# Side-chain replacements in a minibinder against (R)-specific enoyl-CoA hydratase

The starting design was a 63-residue minibinder that lay with one of its strands alongside a strand of its target, (R)-specific enoyl-CoA hydratase.

Target sequence: MIPEEGEIRSYERTFTEEDIERFAELSGDSGRQHVERDAEGRLMAQGLLTATLPTKIGGEMNYIARTLDFEFLQPVYAGETITCETEMTRVSEESERTLLASEFVCTNEDGTEVLRGESDGLIPK

Starting binder: MRVGDWRLIKMRFVELDGEPYSELTFRRGDEEQIVYANDQPGSRNKLTETDDGEVTAENEKLN

The predicted pose of the binder on its target:
Amino acid sequence: MIPEEGEIRSYERTFTEEDIERFAELSGDSGRQHVERDAEGRLMAQGLLTATLPTKIGGEMNYIARTLDFEFLQPVYAGETITCETEMTRVSEESERTLLASEFVCTNEDGTEVLRGESDGLIPK
Amino acid sequence: MRVGDWRLIKMRFVELDGEPYSELTFRRGDEEQIVYANDQPGSRNKLTETDDGEVTAENEKLN
């Protein structure tokens, strides 16, 4: 289903220690902060793991990005629930595709932005 | 993850000049291109399929 201009879609996920460990195996990113707890007992998620939230929203629309511009703003730790909201800032219909620009923000339970960015691309018809 | 016709098929953690990066391998048909992203807090990454059909990445620190 093609989104309307101004539409916001959201998705949230709670990242577990198991998610972080599995992503380290999948991605090869086993940096110390992702496999050992810090002094406060926390395990840090990879930034690219958090980036799967806006990517999932795009994938559900069969969206193909031409540009992905994202900023990793704050750490995300195991046990946190992160909510991503993606706003469709421009939707333009063409004969064989729909052009789409979007902005997204991921926030933790305290309302802190942990990831944000924007993308432009297309949805094939 | 897909940028234009390029599909992300592999990620690998590397260190370049003392900085951590994810080495991202993108494939289009039988072609592969490698770009680098820094996903540490305080970093920005812009991935683009250029007009020439290549995938590129720009990295910068936010402060």
């Amino acid at each position: 289903m093609i989104p309307e201009e101004g539409e916001i879609r959201s998705y949230e996920r709670t990242f577990t220690e198991e998610d972080i460990e599995r992503f380290a195996e999948l991605s090869g990113d086993s940096g110390r902060q992702h496999v050992e707890r810090d002094a406060e007992g926390r395990l840090m998620a990879q930034g690219l793991l958090t980036a799967t939230l806006p990517t999932k929203i795009g994938g559900e629309m069969n969206y193909i990005a031409r540009t992905l511009d994202f900023e990793f703003l704050q750490p995300v730790y195991a046990g946190e629930t992160i909510t991503c909201e993606t706003e469709m800032t421009r939707v333009s219909e063409e004969s064989e595709r729909t052009l789409l620009a979007s902005e997204f923000v991921c926030t933790n339970e305290d309302g802190t932005e942990v990831l944000r960015g924007e993308s432009d691309g297309l949805i094939p018809k | 993850m897909r940028v234009g016709d390029w599909r992300l098929i592999k990620m690998r953690f590397v260190e370049l000049d003392g900085e951590p990066y994810s080495e991202l391998t993108f494939r289009r048909g039988d072609e592969e291109q490698i770009v680098y992203a820094n996903d540490q807090p305080g970093s920005r990454n812009k991935l683009t399929e250029t007009d020439d059909g290549e995938v590129t990445a720009e990295n910068e620190k936010l402060n």

All structures and binding effects here are model predictions, and experiments might show otherwise.

The binder's fourth strand, from G42 to E49, made backbone hydrogen bonds with target R66, L68, F70 and F72. In the preceding loop, binder D39 hydrogen-bonded to the backbone of target G47 and L48. The binder's first strand met target F23, S27 and D29, while its N-terminal loop rested near target I64, A65 and L68. Each candidate carried a single replacement in the best design so far.

## L47P

In the L47P candidate, predicted recognition of the target was far poorer than in the starting design. Binder L47, in the fourth strand, had shared a backbone hydrogen bond with target L68, whereas the proline variant could not be placed reliably. Proline lacks an amide hydrogen and fits strands badly, so it may have disrupted the pairing, though losing leucine's side chain could also have mattered. L47 stayed.

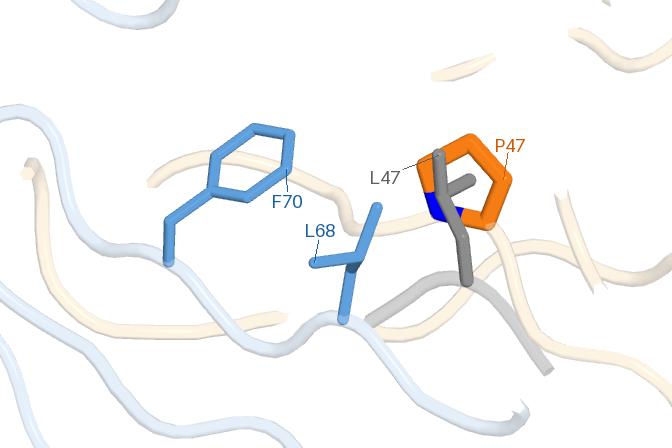
L47P laid onto the earlier design's pose, with the old side chain gray, the new one orange, and target L68 and F70 blue. The close-ups each come from a single predicted structure, whose polar contacts are dashed; some don't hold up in repeat predictions, and the text doesn't count them.

## M11I

Incorporating M11I was predicted to boost affinity. In the binder's first strand, methionine had rested against target F23 and S27. Isoleucine still met F23 and formed a backbone hydrogen bond with S27. Its β-branched side chain favors an extended backbone, which may have steadied the strand against this target helix. M11I was carried forward.

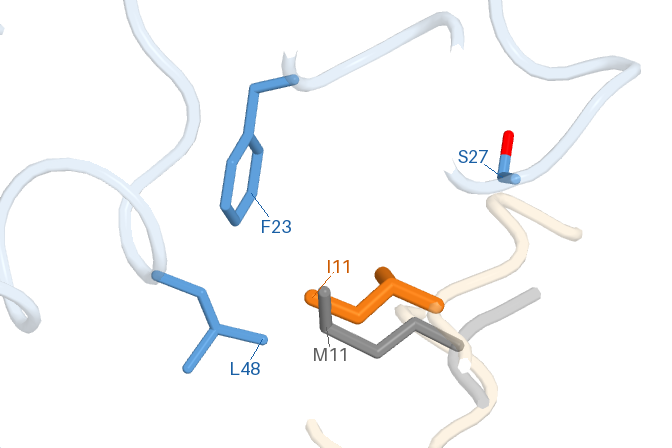
M11I beside target F23, S27 and L48.

## L47E

Predicted affinity for the L47E candidate went down sharply. Where binder L47 had paired with target L68, no dependable bound arrangement emerged. Glutamate can make the same backbone bonds as leucine, so this result and the proline one together suggest that the hydrophobic side chain mattered, perhaps by supporting the binder's fold. Leucine was retained.

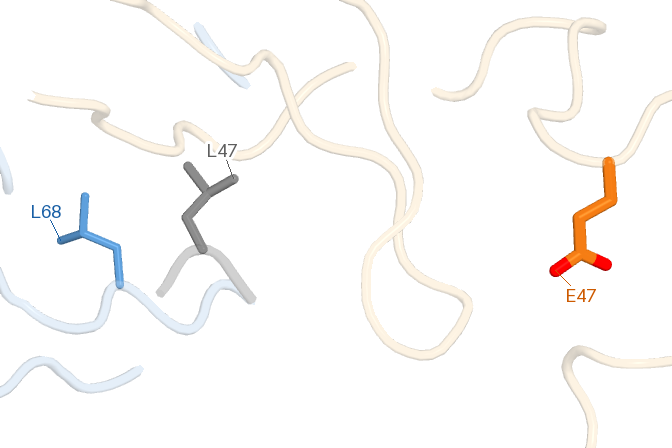
L47E superimposed on the earlier design's pose, with target L68.

## S43Y

In the S43Y candidate, modelled recognition was about equal to that of the best design so far. Both residues at this fourth-strand position bonded to target F72 through the backbone alone, and the aromatic ring found no partner. Serine stayed.

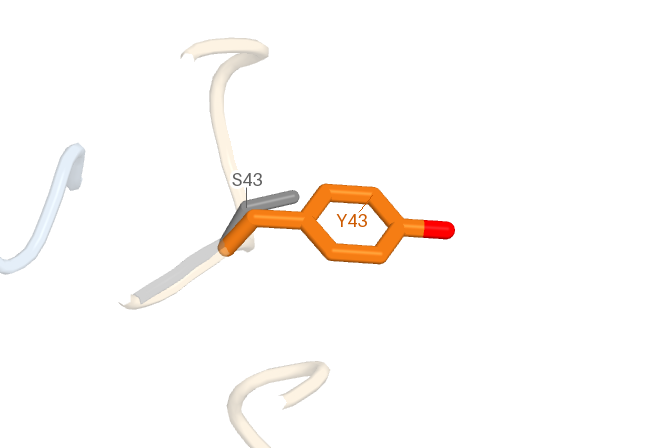
S43Y, with no target residue near enough to be drawn.

## P41M

Incorporating P41M greatly reduced computed affinity. The binder's loop proline had lain against target Q74 and P75. Methionine kept those contacts and reached target F72, while binder N45 and L47 gained contact with target F70. However, binder D39 lost its hydrogen bonds to target G47 and L48. Proline's rigidity probably held the loop so that D39 could make them, and extra packing did not compensate. The replacement was dropped.

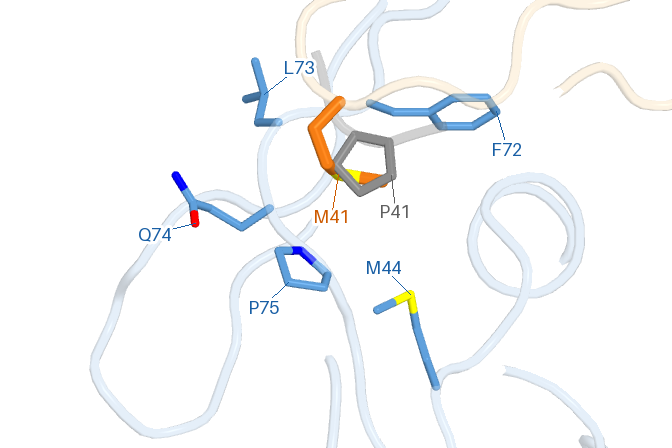
P41M among target M44, F72, L73, Q74 and P75.

## F13K

Predicted affinity for the F13K candidate went up. In the best design so far, the first-strand phenylalanine had contacted target A24 and Q46. Lysine instead formed a salt bridge with target D29, and binder E49 gained a backbone hydrogen bond to target R66. A positive charge plausibly suited this acidic target loop better than an aromatic ring. F13K was kept alongside M11I.

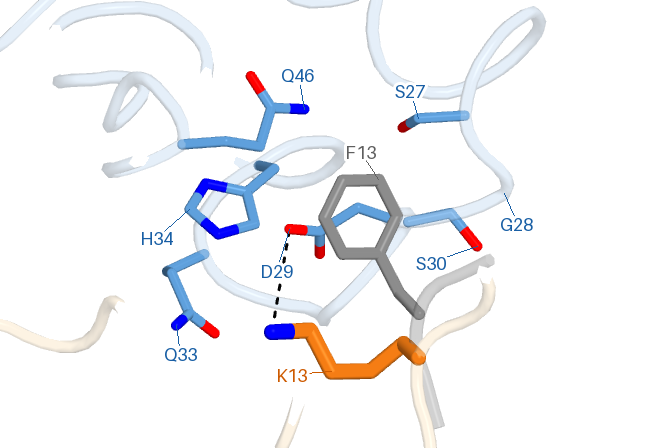
F13K with target residues including D29, Q33, H34 and Q46.

## R2P

With R2P, predicted recognition was poorer than in the best design so far. Arginine in the binder's N-terminal loop had leaned on target I64, whereas proline only grazed target A65 and L68. Binder T48 also lost contact with target T67. Proline may have constrained the loop unfavorably, and it was not adopted.

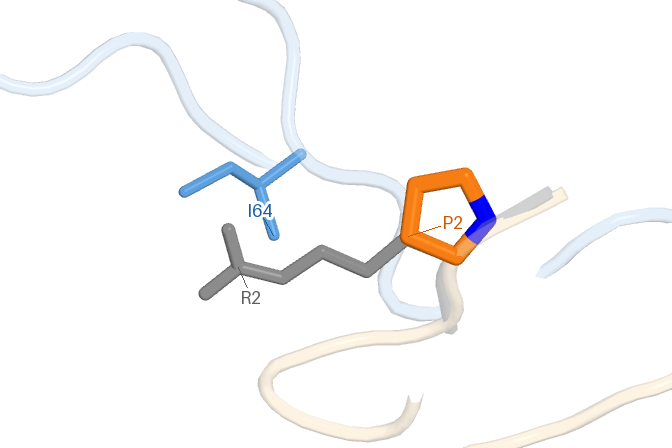
R2P next to target I64.

## K46H

Incorporating K46H was predicted to reduce affinity substantially. The fourth-strand lysine had lain across target T67 and D69. Histidine kept the T67 contact and hydrogen-bonded to D69. Nearby, binder E49 lost a hydrogen bond to target R66 as binder T48 gained one. A shorter, mostly neutral side chain probably complemented the aspartate less well. K46 remained.

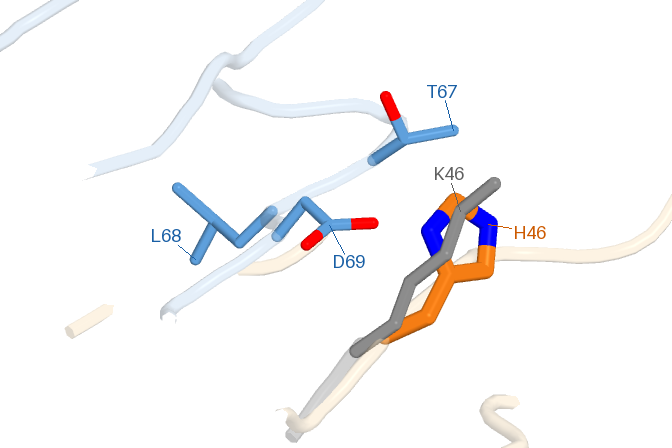
K46H opposite target T67, L68 and D69.

## N45L

Computed affinity for the N45L candidate rose. Leucine preserved asparagine's fourth-strand backbone bond to target F70 and added packing against target F72, so a better hydrophobic match is a likely explanation. The binder's first strand also changed partners: K13 lost its salt bridge to target D29, while binder K10 gained one. N45L joined M11I and F13K in the best design so far.

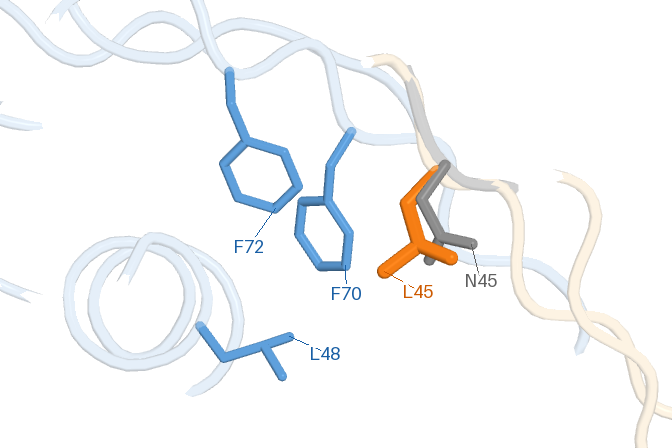
N45L with target L48, F70 and F72.

## K46R

In the K46R candidate, predicted recognition roughly matched that of the best design so far. Arginine kept lysine's contacts with target T67 and D69 and added a salt bridge to D69. Read beside the histidine result, this suggests that either long, positive side chain sufficed. Lysine was left in place.

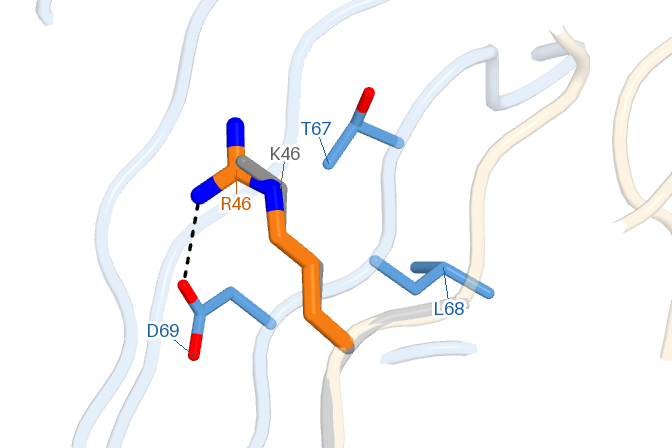
K46R across from target T67, L68 and D69.

## D51Y

Incorporating D51Y hardly altered predicted affinity. The binder's loop aspartate had formed a salt bridge with target R66, which tyrosine only brushed. The bridge from binder K10 to target D29 also disappeared. Neither pairing seemed essential, perhaps because water competes for surface charges. D51 stayed.

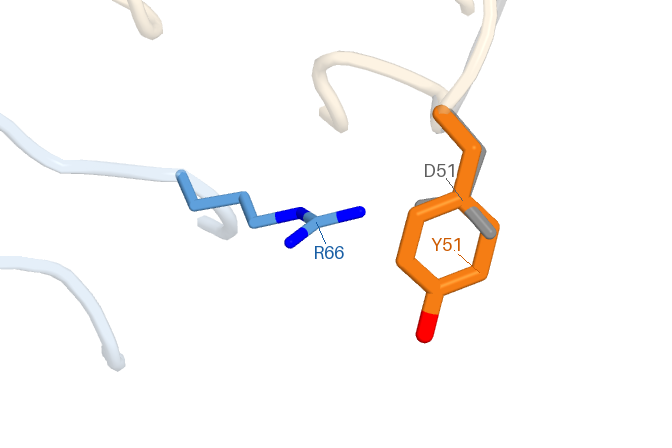
D51Y near target R66.

## V3L

Predicted affinity for the V3L candidate stayed about the same. Valine in the binder's N-terminal loop had scarcely reached target A65, R66 and L68. The longer leucine settled against A65 and R66, while binder K10 lost its bridge to target D29. Closer packing brought no net benefit, and V3 was retained.

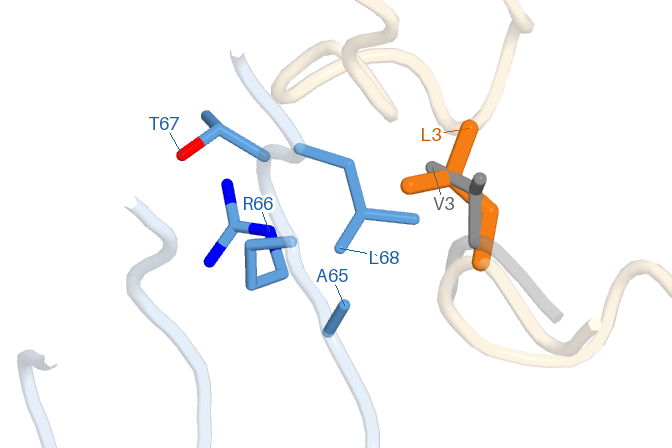
V3L alongside target A65, R66, T67 and L68.

## Q40M

With Q40M, modelled recognition was on a par with the best design so far. The binder's loop glutamine had hydrogen-bonded to target E36, and methionine simply rested against that residue. The bridge from binder K10 to target D29 was again absent. The polar contact appeared dispensable, but methionine offered no advantage and was set aside.

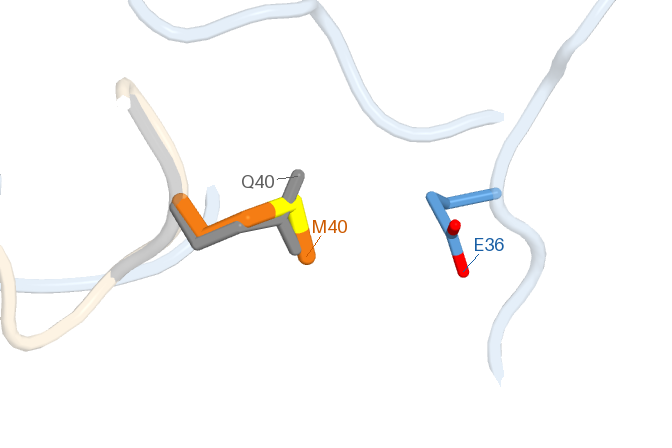
Q40M beside target E36.

## R2K

Incorporating R2K left expected affinity essentially unchanged. Like proline, lysine gave up arginine's contact with target I64 and only skimmed target A65 and L68, although here binder M1 gained contact with target T55. Losing I64 therefore seems insufficient to explain the proline result, and backbone restriction or loss of charge is more plausible. R2 stayed.

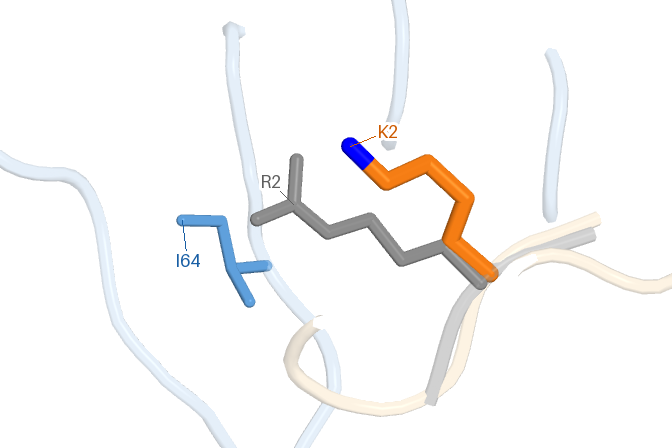
R2K near target I64.

## K13R

Predicted affinity for the K13R candidate held roughly steady. The binder's lysine by now lay against target H34. Arginine kept that contact, reached target Q46 and formed a salt bridge with target E36. Binder K10 lost its bridge to target D29, possibly offsetting those gains. K13 was retained.

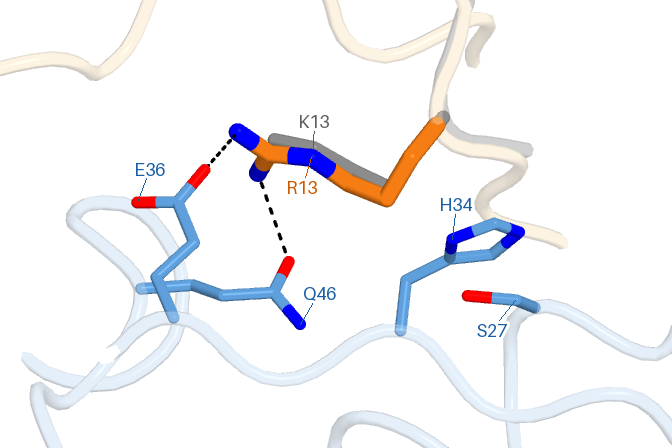
K13R among target S27, H34, E36 and Q46.

## R12K

In the R12K candidate, computed recognition was much the same as in the best design so far. Both first-strand residues lay against target D29 and formed a salt bridge with it, suggesting that their shared charge mattered more than their shape. Arginine remained.

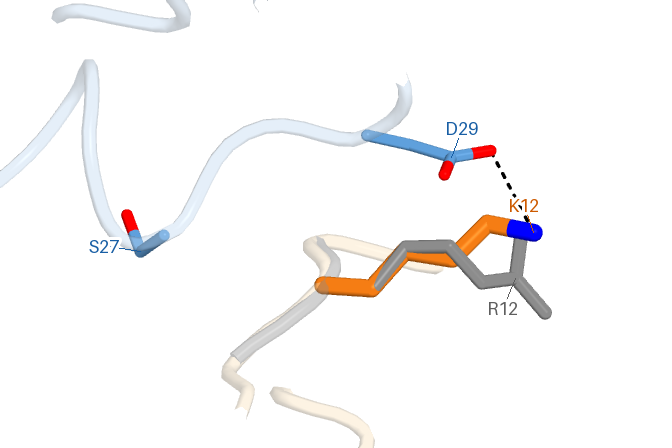
R12K with target S27 and D29.

## S43K

Incorporating S43K was predicted to make little difference to affinity. Like serine and tyrosine, lysine made only the backbone bond to target F72. Such different residues probably behaved alike because the side chain pointed away from the target. The replacement was not kept.

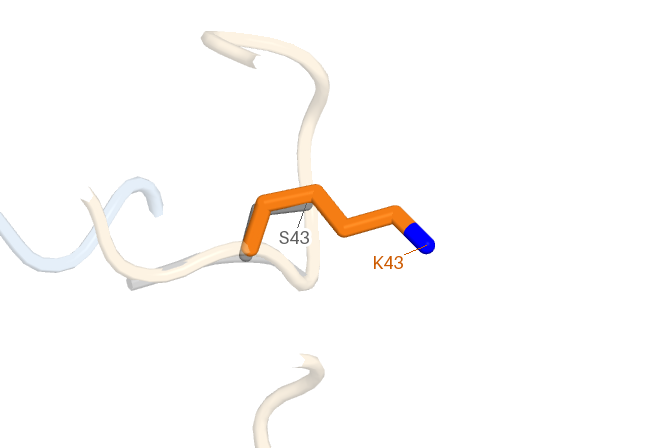
S43K, with no target residue within drawing distance.

## R44F

Predicted affinity for the R44F candidate fell steeply. The fourth-strand arginine had formed a salt bridge with target D69 and lain against target E71, whereas phenylalanine merely touched D69. Binder K10 and R12 also lost their bridges to target D29, and binder Q40 its hydrogen bond to target E36. Removing a positive charge from this acidic patch may have unsettled the wider interface. R44 stayed.

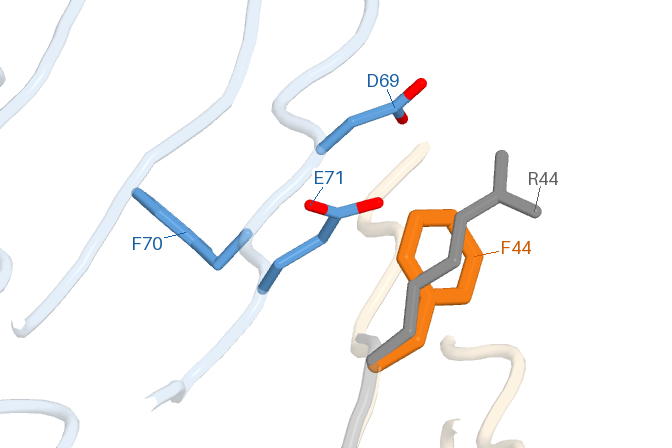
R44F opposite target D69, F70 and E71.

## The final design

The best design overall combined M11I, F13K and N45L. It was predicted to bind far better than the starting design, with a confidently modelled interface.

Final binder: MRVGDWRLIKIRKVELDGEPYSELTFRRGDEEQIVYANDQPGSRLKLTETDDGEVTAENEKLN

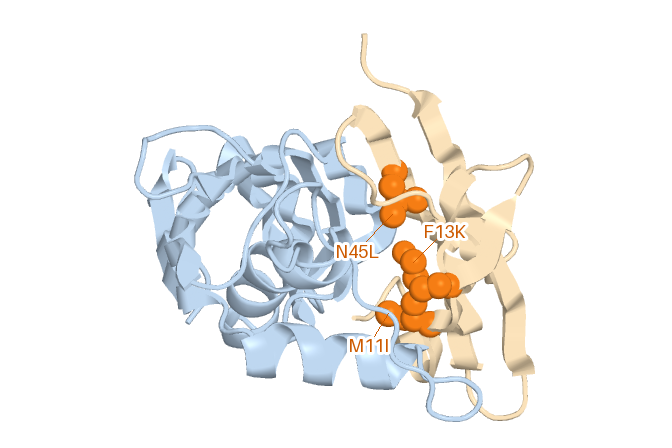
The whole final complex, with the target pale blue, the binder pale orange and the side chains that differ from the start as orange spheres.

## What this target wants from a binder

The predictions favor a binder strand paired with the target backbone from R66 to F72. On that binder strand, they favor leucine at 45 against target F72, leucine at 47, and long, positive side chains at 44 and 46 beside target D69. In the preceding loop, they favor binder P41, which seems to hold binder D39 against the backbone of target G47 and L48.

On the binder's first strand, the predictions prefer isoleucine at 11 near target F23, and accept lysine or arginine at 12 and 13 near the target's acidic loop. Binder positions 3, 40, 43 and 51 tolerated the replacements tried without benefiting from them.

The predictions argue against proline at binder position 2 or 47, glutamate at 47, methionine at 41, and trading the positive charge at 44 or 46 for a neutral ring.